The surface this antibody covers on the PINc domain of Nob1, an endoribonuclease from Methanocaldococcus jannaschii, is built from helices, a short strand and the adjoining loops. It mixes acidic and basic side chains with a few hydrophobic ones.

Target sequence: VLDASAIIHGYNPIIEEGEHYTTPEVLEEIESKKIIVEQALDFGKLKIMSPNREYIKKVEEVVKKTGDNLSQQDIGVLALALNLNAILYTDDYGIQNVAKKLNIEVR

Starting antibody Fv: VH: EVQLVESGGGLVQPGRSLRLSCTASGFTFSDYAMDWVRQAPGKGLEWVAEIENEAVNYHTEYAESVKGRFTISRDDSKSIVYLQMNSLRTEDTALYYCTRFNPYKLKYSFAFALDVWGKGTTVTVSS VL: DIQMTQSPSSVSASVGDRVTITCRASQSVSGYLNWYQQKPGKAPKLLIYKASILQSGVPSRFSGSGSGTDFTLTISSLQPEDFASYFCQQDFDLRLTFGGGTKVEME

Co-folded model of the target and the binder:
């Protein structure tokens, strides 16, 4: 699962191994790299998915307990990674901190 | 100008089937989950079923009282949601509302609510 | 399923009165609780989502509070158009449930 920070800072799903996922909210946030994202979608290297609501609620409960100020986009990518049992790519320390508490593997 | 218009209600005998339709307009139908909620005469609201959009892989949920008898489906190209009701019982008699399940995207959280309702279509199951 | 218990089932009130309606969940729903108004012969209308956030176009005399299992809807100064039935509804679980409703009627 790709957070906006990973894509903005140069992660290219076309050249990386495996299947990649992100959320509609991350795509709305990205203004640069749109051509790479479109090509990755066309090649089937990136899929747009939303998490089931149960995982959003699980993430929000953890964020409430830790007192972190994560955006709804951050909550969405954490929830999707939890839903798919996938690796989360992000440069954001706040996301990394919450991911650790949820036992989500971060890179 | 956001609208939901239900149709297909009527009088049917117990054990028979009926299919409800809900036509959506004024919004991007494929972005939203859709629900059915019913209200028996003089009674409160009872949630019946939900179908998610493509991004959530069209996941469906049903109230226990209708599971195995009712099927919710959607056609995103026509902006229609359906409720196929099989093995109808007298306790299924109600006004059936089509509703839109809105994911509110707040700065630090999500919220979800049934924010658009149709006028409903009446189903009467009687001998 | 999560059971939602509303009280009172009805209340008689006059224009200008403060009206308080309560909703109790059988288990924690965190803040995932919505309130709806239904006038006779009409479809329900969303008033409040996420326990306390007013839907667009809803007058400020309506307010919501609570978290966990106990929630309150307050009408600070009842108006003639507020005579209606009110329903709480949880969306913490994937299977949504409504409270039994509270009818607010003219004294």
């Amino acid at each position: 699962v790709l957070d906006a920070s990973a894509i903005i800072h140069g992660y290219n799903p076309i050249i990386e191994e495996g299947e990649h996922y992100t959320t509609p909210e991350v795509l709305e946030e990205i203004e640069s790299k749109k051509i790479i994202v479109e090509q990755a979608l066309d090649f089937g290297k990136l899929k747009i998915m939303s998490p089931n609501r149960e995982y959003i609620k699980k993430v929000e409960e953890v964020v409430k307990k830790t007192g972190d100020n994560l955006s709804q986009q951050d909550i969405g990518v954490l929830a999707l990674a939890l839903n798919l049992n996938a690796i989360l790519y992000t440069d954001d320390y706040g996301i990394q901190n919450v991911a650790k508490k949820l036992n989500i593997e971060v890179r | 100008e956001v609208q939901l218009v239900e149709s297909g209600g009527g009088l049917v005998q117990p054990g028979r089937s009926l299919r409800l339709s809900c036509t959506a307009s004024g919004f991007t139908f494929s972005d939203y989950a859709m629900d059915w909620v019913r209200q028996a005469p003089g009674k409160g609201l009872e949630w019946v079923a939900e179908i998610e959009n493509e991004a959530v892989n069209y996941h469906t949920e049903y109230a226990e009282s209708v599971k195995g008898r009712f099927t919710i489906s959607r056609d995103d190209s026509k902006s229609i949601v359906y409720l196929q009701m099989n093995s109808l019982r007298t306790e299924d008699t109600a006004l059936y509302y089509c509703t839109r399940f809105n994911p509110y995207k707040l700065k630090y959280s999500f919220a979800f609510a049934l924010d658009v309702w149709g006028k409903g279509t009446t189903v009467t199951v009687s001998s | 399923d999560i059971q939602m218990t509303q009280s009172p089932s009805s209340v008689s009130a006059s224009v200008g009165d403060r009206v308080t309606i309560t909703c109790r969940a059988s288990q924690s729903v965190s803040g995932y609780l919505n309130w709806y108004q239904q006038k006779p012969g009409k479809a329900p209308k969303l008033l409040i989502y996420k326990a306390s956030i007013l839907q667009s176009g809803v007058p400020s005399r309506f307010s919501g509070s609570g978290s966990g299992t106990d929630f309150t809807l307050t009408i600070s100064s009842l108006q003639p158009e507020d005579f209606a039935s009110y329903f709480c509804q949880q969306d913490f679980d994937l299977r949504l449930t409504f409270g039994g409703g509270t009818k607010v009627e003219m004294e």

Every structure here is a computer model, and every binding outcome is predicted from such models rather than measured. Numbering runs sequentially along each chain. Binder residues are labelled heavy or light, and all others belong to the target.

At the start, heavy E50 and heavy E52 form salt bridges with R53, the light chain meets K57, E60, E61 and K64, and CDR-H3 reaches toward E25, I56 and Q72. Each round mutates the baseline, the best design so far.

## Round 1: Heavy 31, 101 and 105

What do heavy D31K, F101M and K105Y do? Heavy D31 has no stable contact, heavy F101 rests on R53, and heavy K105 lies against Q72 and salt-bridges E25.

Result: Predicted affinity holds steady, and the baseline stays. The new lysine finds no partner, methionine only grazes R53, and tyrosine keeps the packing without the salt bridge. That bridge seems dispensable here, though light D91 gains one to R53 that may compensate.

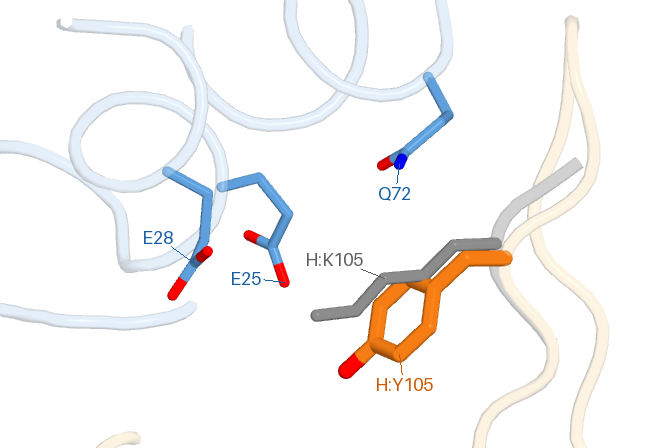
Heavy K105Y beside E25, E28 and Q72, with the old side chain gray, the new one orange and target residues blue. These views use one predicted model apiece and draw its polar contacts as dashes; the discussion ignores those that don't recur across predictions.

## Round 2: Heavy 110 and light 92

What happens with heavy F110S and light F92E? Heavy F110 nestles against I56, Q72, I75 and G76 and has a backbone hydrogen bond to E60. Light F92 has one to K57.

Result: The modelled interface deteriorates sharply, and the antibody cannot be placed reliably. Putting a small polar serine over a hydrophobic patch is a plausible cause, although the glutamate may contribute.

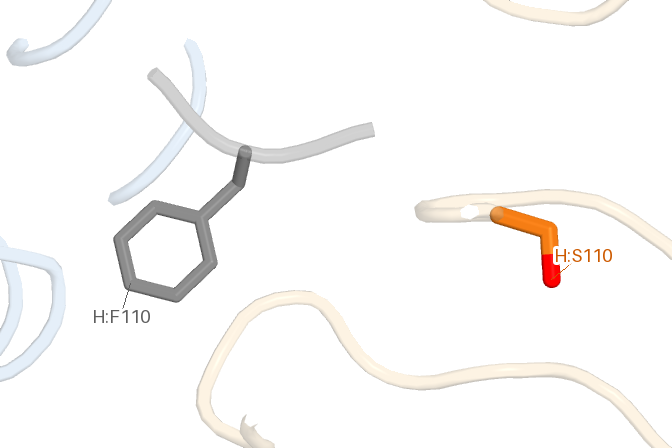
Heavy F110S, with the old binder laid onto the new pose and no target residue near enough to draw.

## Round 3: Heavy 55 and 56, light 32

How do heavy A55S, heavy V56E and light Y32K fare? In CDR-H2, heavy A55 bonds backbone to backbone with S50, and heavy V56 touches N52. Light Y32 lies along K57 and hydrogen-bonds to E60.

Result: Predicted affinity falls steeply, leaving no dependable pose. A lysine beside K57 could be repelled, and glutamate may suit the valine's site poorly, but the effects cannot be separated.

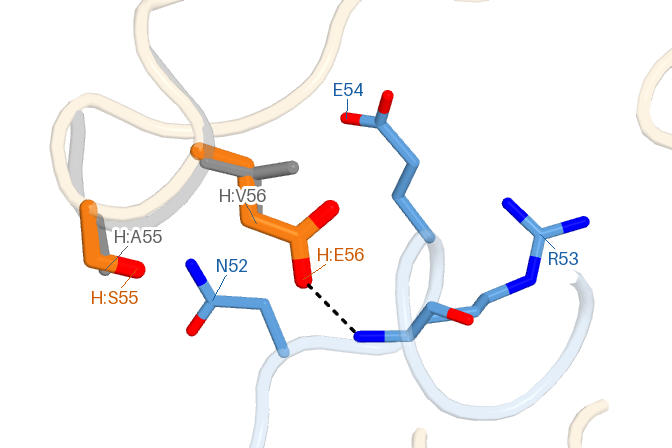
Heavy V56E and A55S near N52, R53 and E54, with the old binder laid onto the new pose.

## Round 4: Heavy 52 and 105

What follows when heavy E52Y and K105Y replace the salt-bridge partners of R53 and E25, respectively?

Result: This design is expected to be a much weaker binder, and its placement is uncertain. Heavy K105Y is tolerated in round 1, so suspicion falls on heavy E52Y or on the combination.

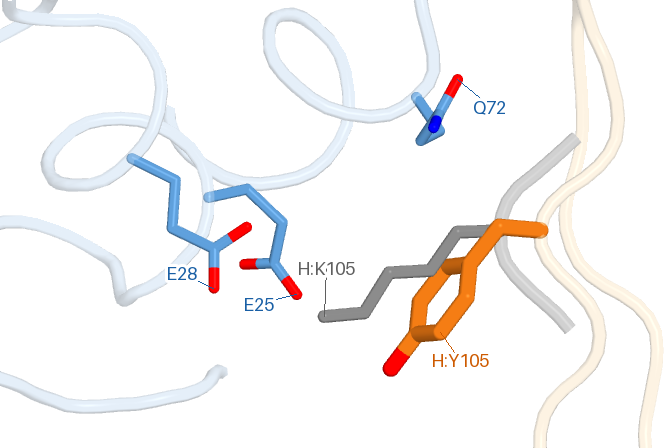
Heavy K105Y with E25, E28 and Q72.

## Round 5: Heavy 55 and 105

What about heavy A55D, at the backbone link to S50, and heavy K105S, at the contact with E25 and Q72?

Result: Predicted affinity falls. Aspartate keeps the backbone bond, while serine hydrogen-bonds to Q72 but loses E25. The bridge from light K50 to E60 also disappears. Serine may be too short to cover the lysine's site, and aspartate may be a poor neighbour for hydrophobic I48.

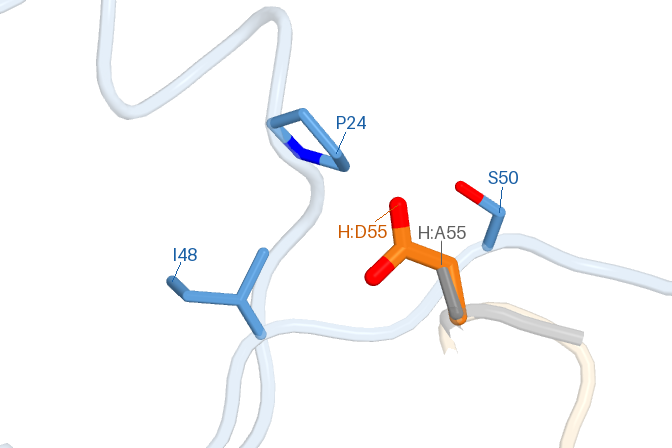
Heavy A55D near P24, I48 and S50.

## Round 6: Light 92 and 94

In CDR-L3, light F92 bonds to K57 through its backbone and light L94 leans on R53. What do light F92D and L94Y change?

Result: The modelled interface is about as good as before, so neither is kept. Aspartate preserves the backbone bond, and tyrosine packs against E54 and hydrogen-bonds to it. That gain may be offset by heavy E61 approaching the like-charged E54.

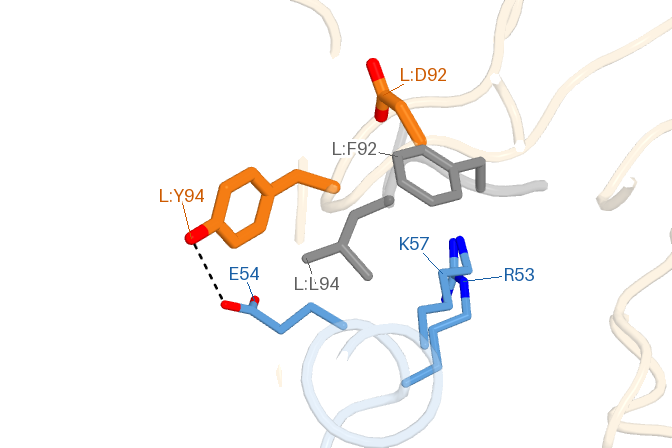
Light L94Y and F92D with R53, E54 and K57.

## Round 7: Heavy 55 and 110

How does the design respond to heavy A55K, next to S50, and heavy F110V, which removes the ring from the patch around I56 and I75?

Result: Predicted affinity is essentially unchanged, and the baseline stands. Lysine stretches across P24, I48 and M49, while valine keeps the backbone bond to E60 but loses the ring's packing. New packing at one site may balance its loss at the other.

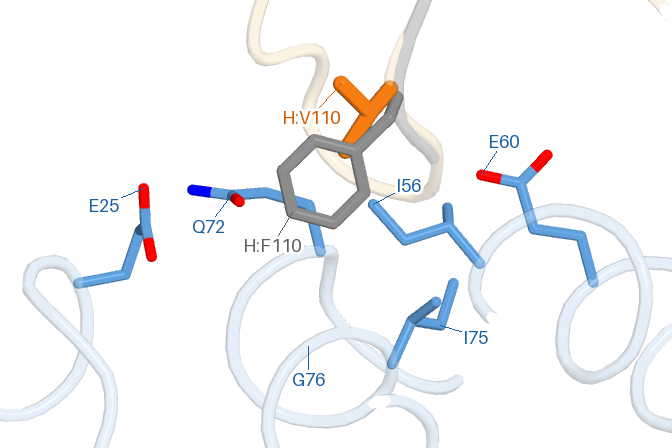
Heavy F110V among E25, I56, E60, Q72, I75 and G76.

## Round 8: Heavy 52 and 112

Heavy E52 pairs with R53, and heavy F112 lies against R53 and K57. What comes of heavy E52W and F112W?

Result: The design is expected to bind about as well, and is not adopted. Both tryptophans contact R53, and heavy W112 also reaches I56, but heavy E50 and heavy K105 lose their salt bridges. Broad rings against arginine may substitute for charge pairing, so lost charge alone probably does not explain round 4.

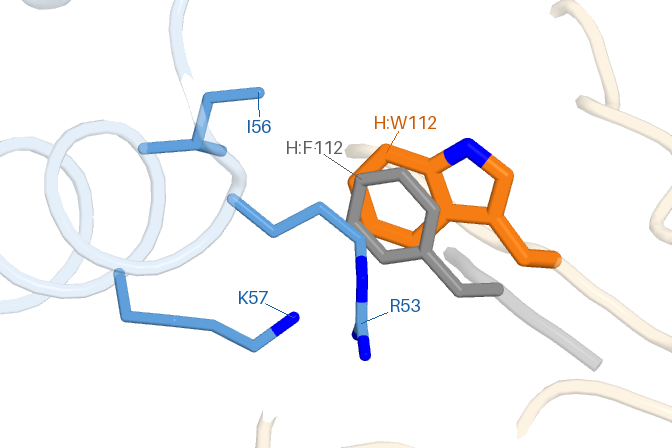
Heavy F112W beside R53, I56 and K57.

## Round 9: Heavy 56, 106 and 107

What is the effect of heavy V56N, L106D and K107R? The valine touches N52, the leucine only brushes Q72, and the lysine shares a backbone hydrogen bond with Q72.

Result: Predicted affinity drops a long way, with no trustworthy pose to show why. As in round 3, heavy V56 turns polar, which hints at a need for nonpolar contact, but the CDR-H3 mutations could also be responsible.

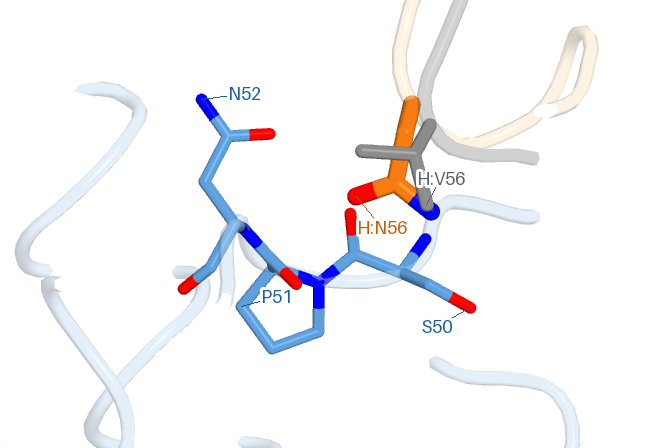
Heavy V56N near S50, P51 and N52.

## Round 10: Heavy 101 and light 92

What do heavy F101Q and light F92Q bring, where the first ring rests on R53 and the second residue bonds to K57 through its backbone?

Result: Predicted affinity stays level, and the baseline is retained. Heavy Q101 hydrogen-bonds to R53, and light Q92 keeps the backbone bond. Neither position appears to require an aromatic ring.

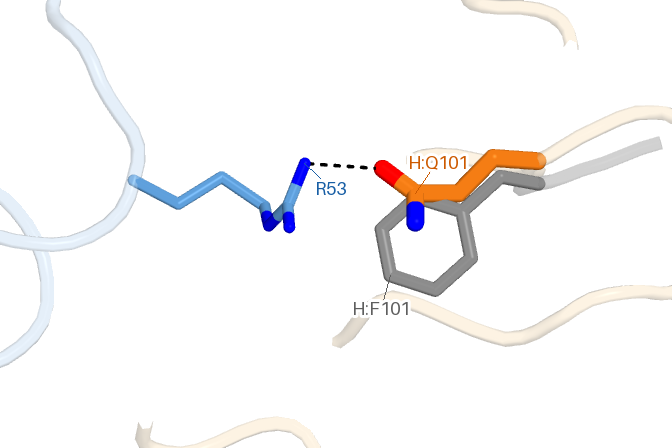
Heavy F101Q with R53.

## Round 11: Heavy 56 and 106

How do heavy V56I, at the contact with N52, and heavy L106G, at the fringe of Q72, play out?

Result: The modelled interface deteriorates. Isoleucine touches S50 instead of N52, glycine remains marginal, and light D91 loses its salt bridge to K57. The valine's site may be sensitive to size, or glycine may loosen CDR-H3.

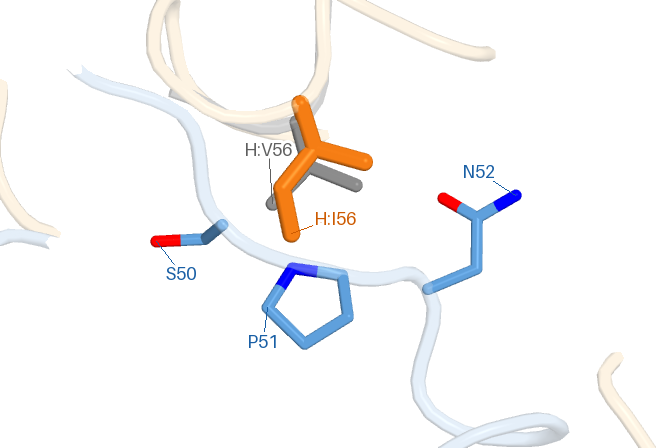
Heavy V56I beside S50, P51 and N52.

## Round 12: Heavy 105 and 110

Heavy K105M removes the charge facing E25, and heavy F110K puts one where the ring meets I56 and I75. Where does that lead?

Result: A far weaker binder is expected. The pose shifts, methionine only skims E25 and Q72, and the new lysine holds no stable contact. Together with round 2, this suggests that the hydrophobic patch disfavours polar or charged replacements.

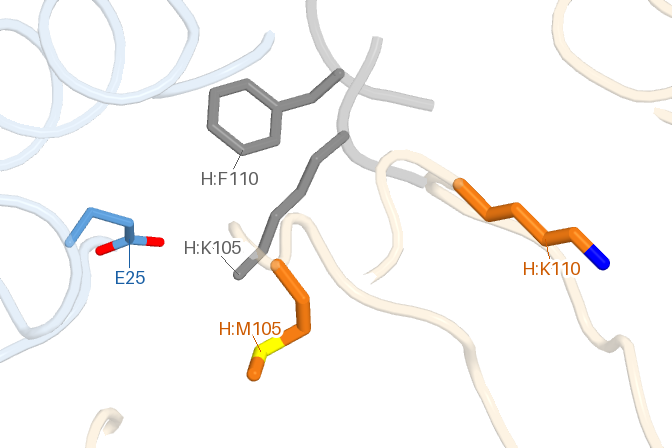
Heavy F110K and K105M near E25, with the old binder laid onto the new pose.

## Round 13: Heavy 55 and 101, light 92

What happens with heavy A55L, heavy F101L and light F92D? The original residues contact S50, R53 and K57, respectively.

Result: Predicted affinity rises, and all three enter the baseline. Heavy L55 keeps its backbone bond and adds packing against I48 and M49, while heavy L101 still touches R53. Light D92 retains its bond to K57 but sits near the like-charged E61, and light S30 loses its hydrogen bonds. The added hydrophobic contact is a likely contributor, as is a new bridge from light D91 to R53, though no mutation is tested alone.

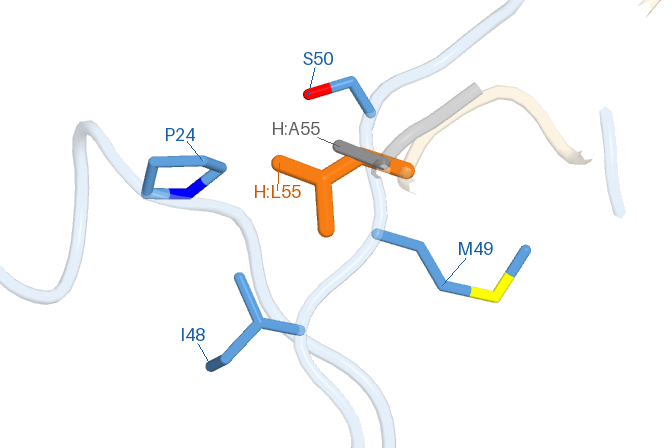
Heavy A55L with P24, I48, M49 and S50.

## Round 14: Heavy 108 and light 92

Heavy Y108 rests against N69, and light D92 bonds to K57 close to E61. What do heavy Y108H and light D92K do?

Result: The modelled interface improves, making this the new baseline. Histidine hydrogen-bonds to N69 and the backbone of L70. Lysine forms a salt bridge with E61, and light S30 regains its bond there. Both the polar fit to the loop and the switch from repulsion to attraction plausibly help.

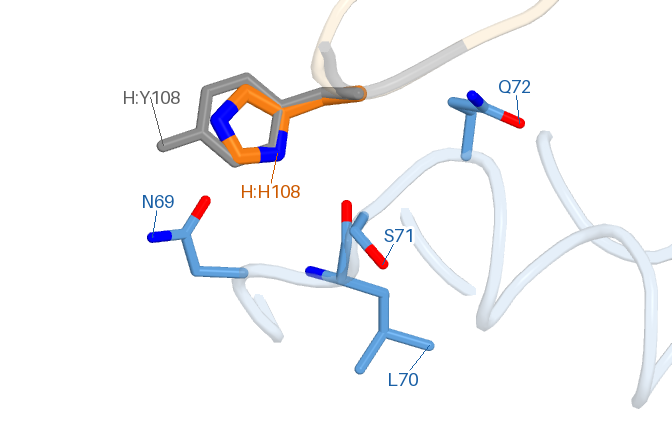
Heavy Y108H beside N69, L70, S71 and Q72.

## Round 15: Heavy 55, 103 and 109

How do heavy L55E, P103K and S109G fare? The leucine covers I48 and bonds to S50, the proline has no stable contact, and the serine grazes E60, Q72 and I75.

Result: The design is expected to be a weaker binder, and the baseline stays. Heavy K103 gains a salt bridge to E25, and glycine remains peripheral, but glutamate gives up the packing on I48. That loss, or a more flexible loop, may outweigh the new bridge.

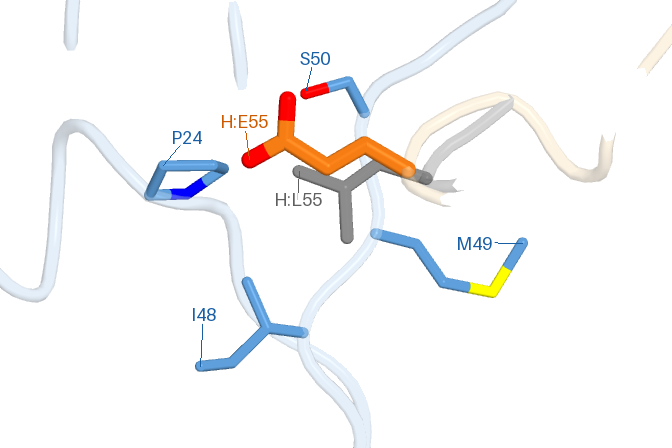
Heavy L55E near P24, I48, M49 and S50.

## Round 16: Heavy 103 and light 31

What comes of heavy P103K with light G31D, where neither old residue has a lasting contact with the target?

Result: Predicted affinity rises slightly, and both are kept. Heavy K103 again pairs with E25, heavy K105 gains a bridge to E28, and light D31 finds no partner. The charge pairing probably helps, tempered by losses such as heavy L101's contact with R53. This also points to the other mutations as the problem in round 15.

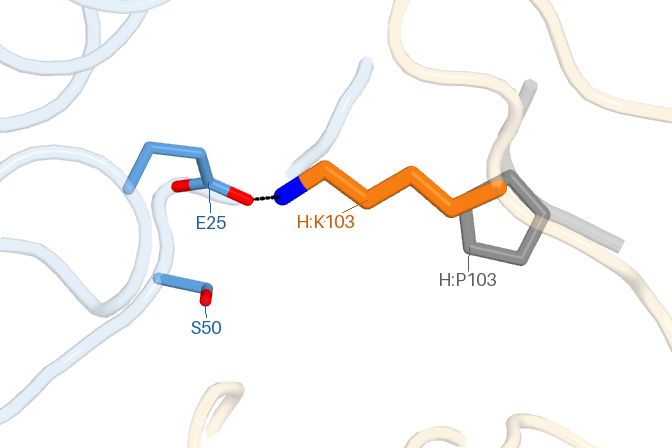
Heavy P103K with E25 and S50.

## The final design

The round 16 design is the best overall and is expected to be a much stronger binder than the start, with a confidently modelled interface. It carries heavy A55L, F101L, P103K and Y108H, plus light G31D and F92K.

Final sequence: VH: EVQLVESGGGLVQPGRSLRLSCTASGFTFSDYAMDWVRQAPGKGLEWVAEIENELVNYHTEYAESVKGRFTISRDDSKSIVYLQMNSLRTEDTALYYCTRLNKYKLKHSFAFALDVWGKGTTVTVSS VL: DIQMTQSPSSVSASVGDRVTITCRASQSVSDYLNWYQQKPGKAPKLLIYKASILQSGVPSRFSGSGSGTDFTLTISSLQPEDFASYFCQQDKDLRLTFGGGTKVEME

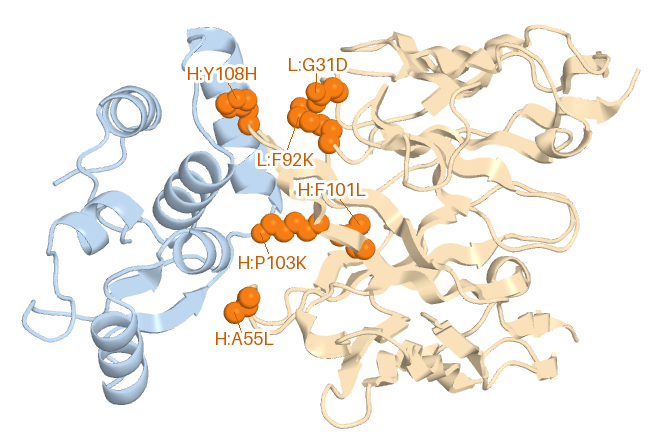
The whole final complex, with the target pale blue, the binder pale orange and side chains that differ from the start as orange spheres.

## What this target wants

The predictions favour charges matched locally. Acids at heavy 50, heavy 52 and light 91 meet R53, with the last also holding K57. Lysines at heavy 103 and 105 face the E25 and E28 patch, and those at light 50 and 92 face E60 and E61.

Between these pairs, the models favour hydrophobic cover: leucine at heavy 55 over I48 and M49, valine at heavy 56 beside N52, and phenylalanines at heavy 110 over I56 and I75 and heavy 112 against R53. Histidine at heavy 108 supplies hydrogen bonds to the N69 loop, and light Y32 spans K57 and E60. Heavy 101 is comparatively permissive.

Because mutations always come in groups here, the warnings are inferences. The predictions argue against acids at heavy 55, serine or lysine at heavy 110, and replacing heavy V56, where even isoleucine appears only in a design with lower predicted affinity.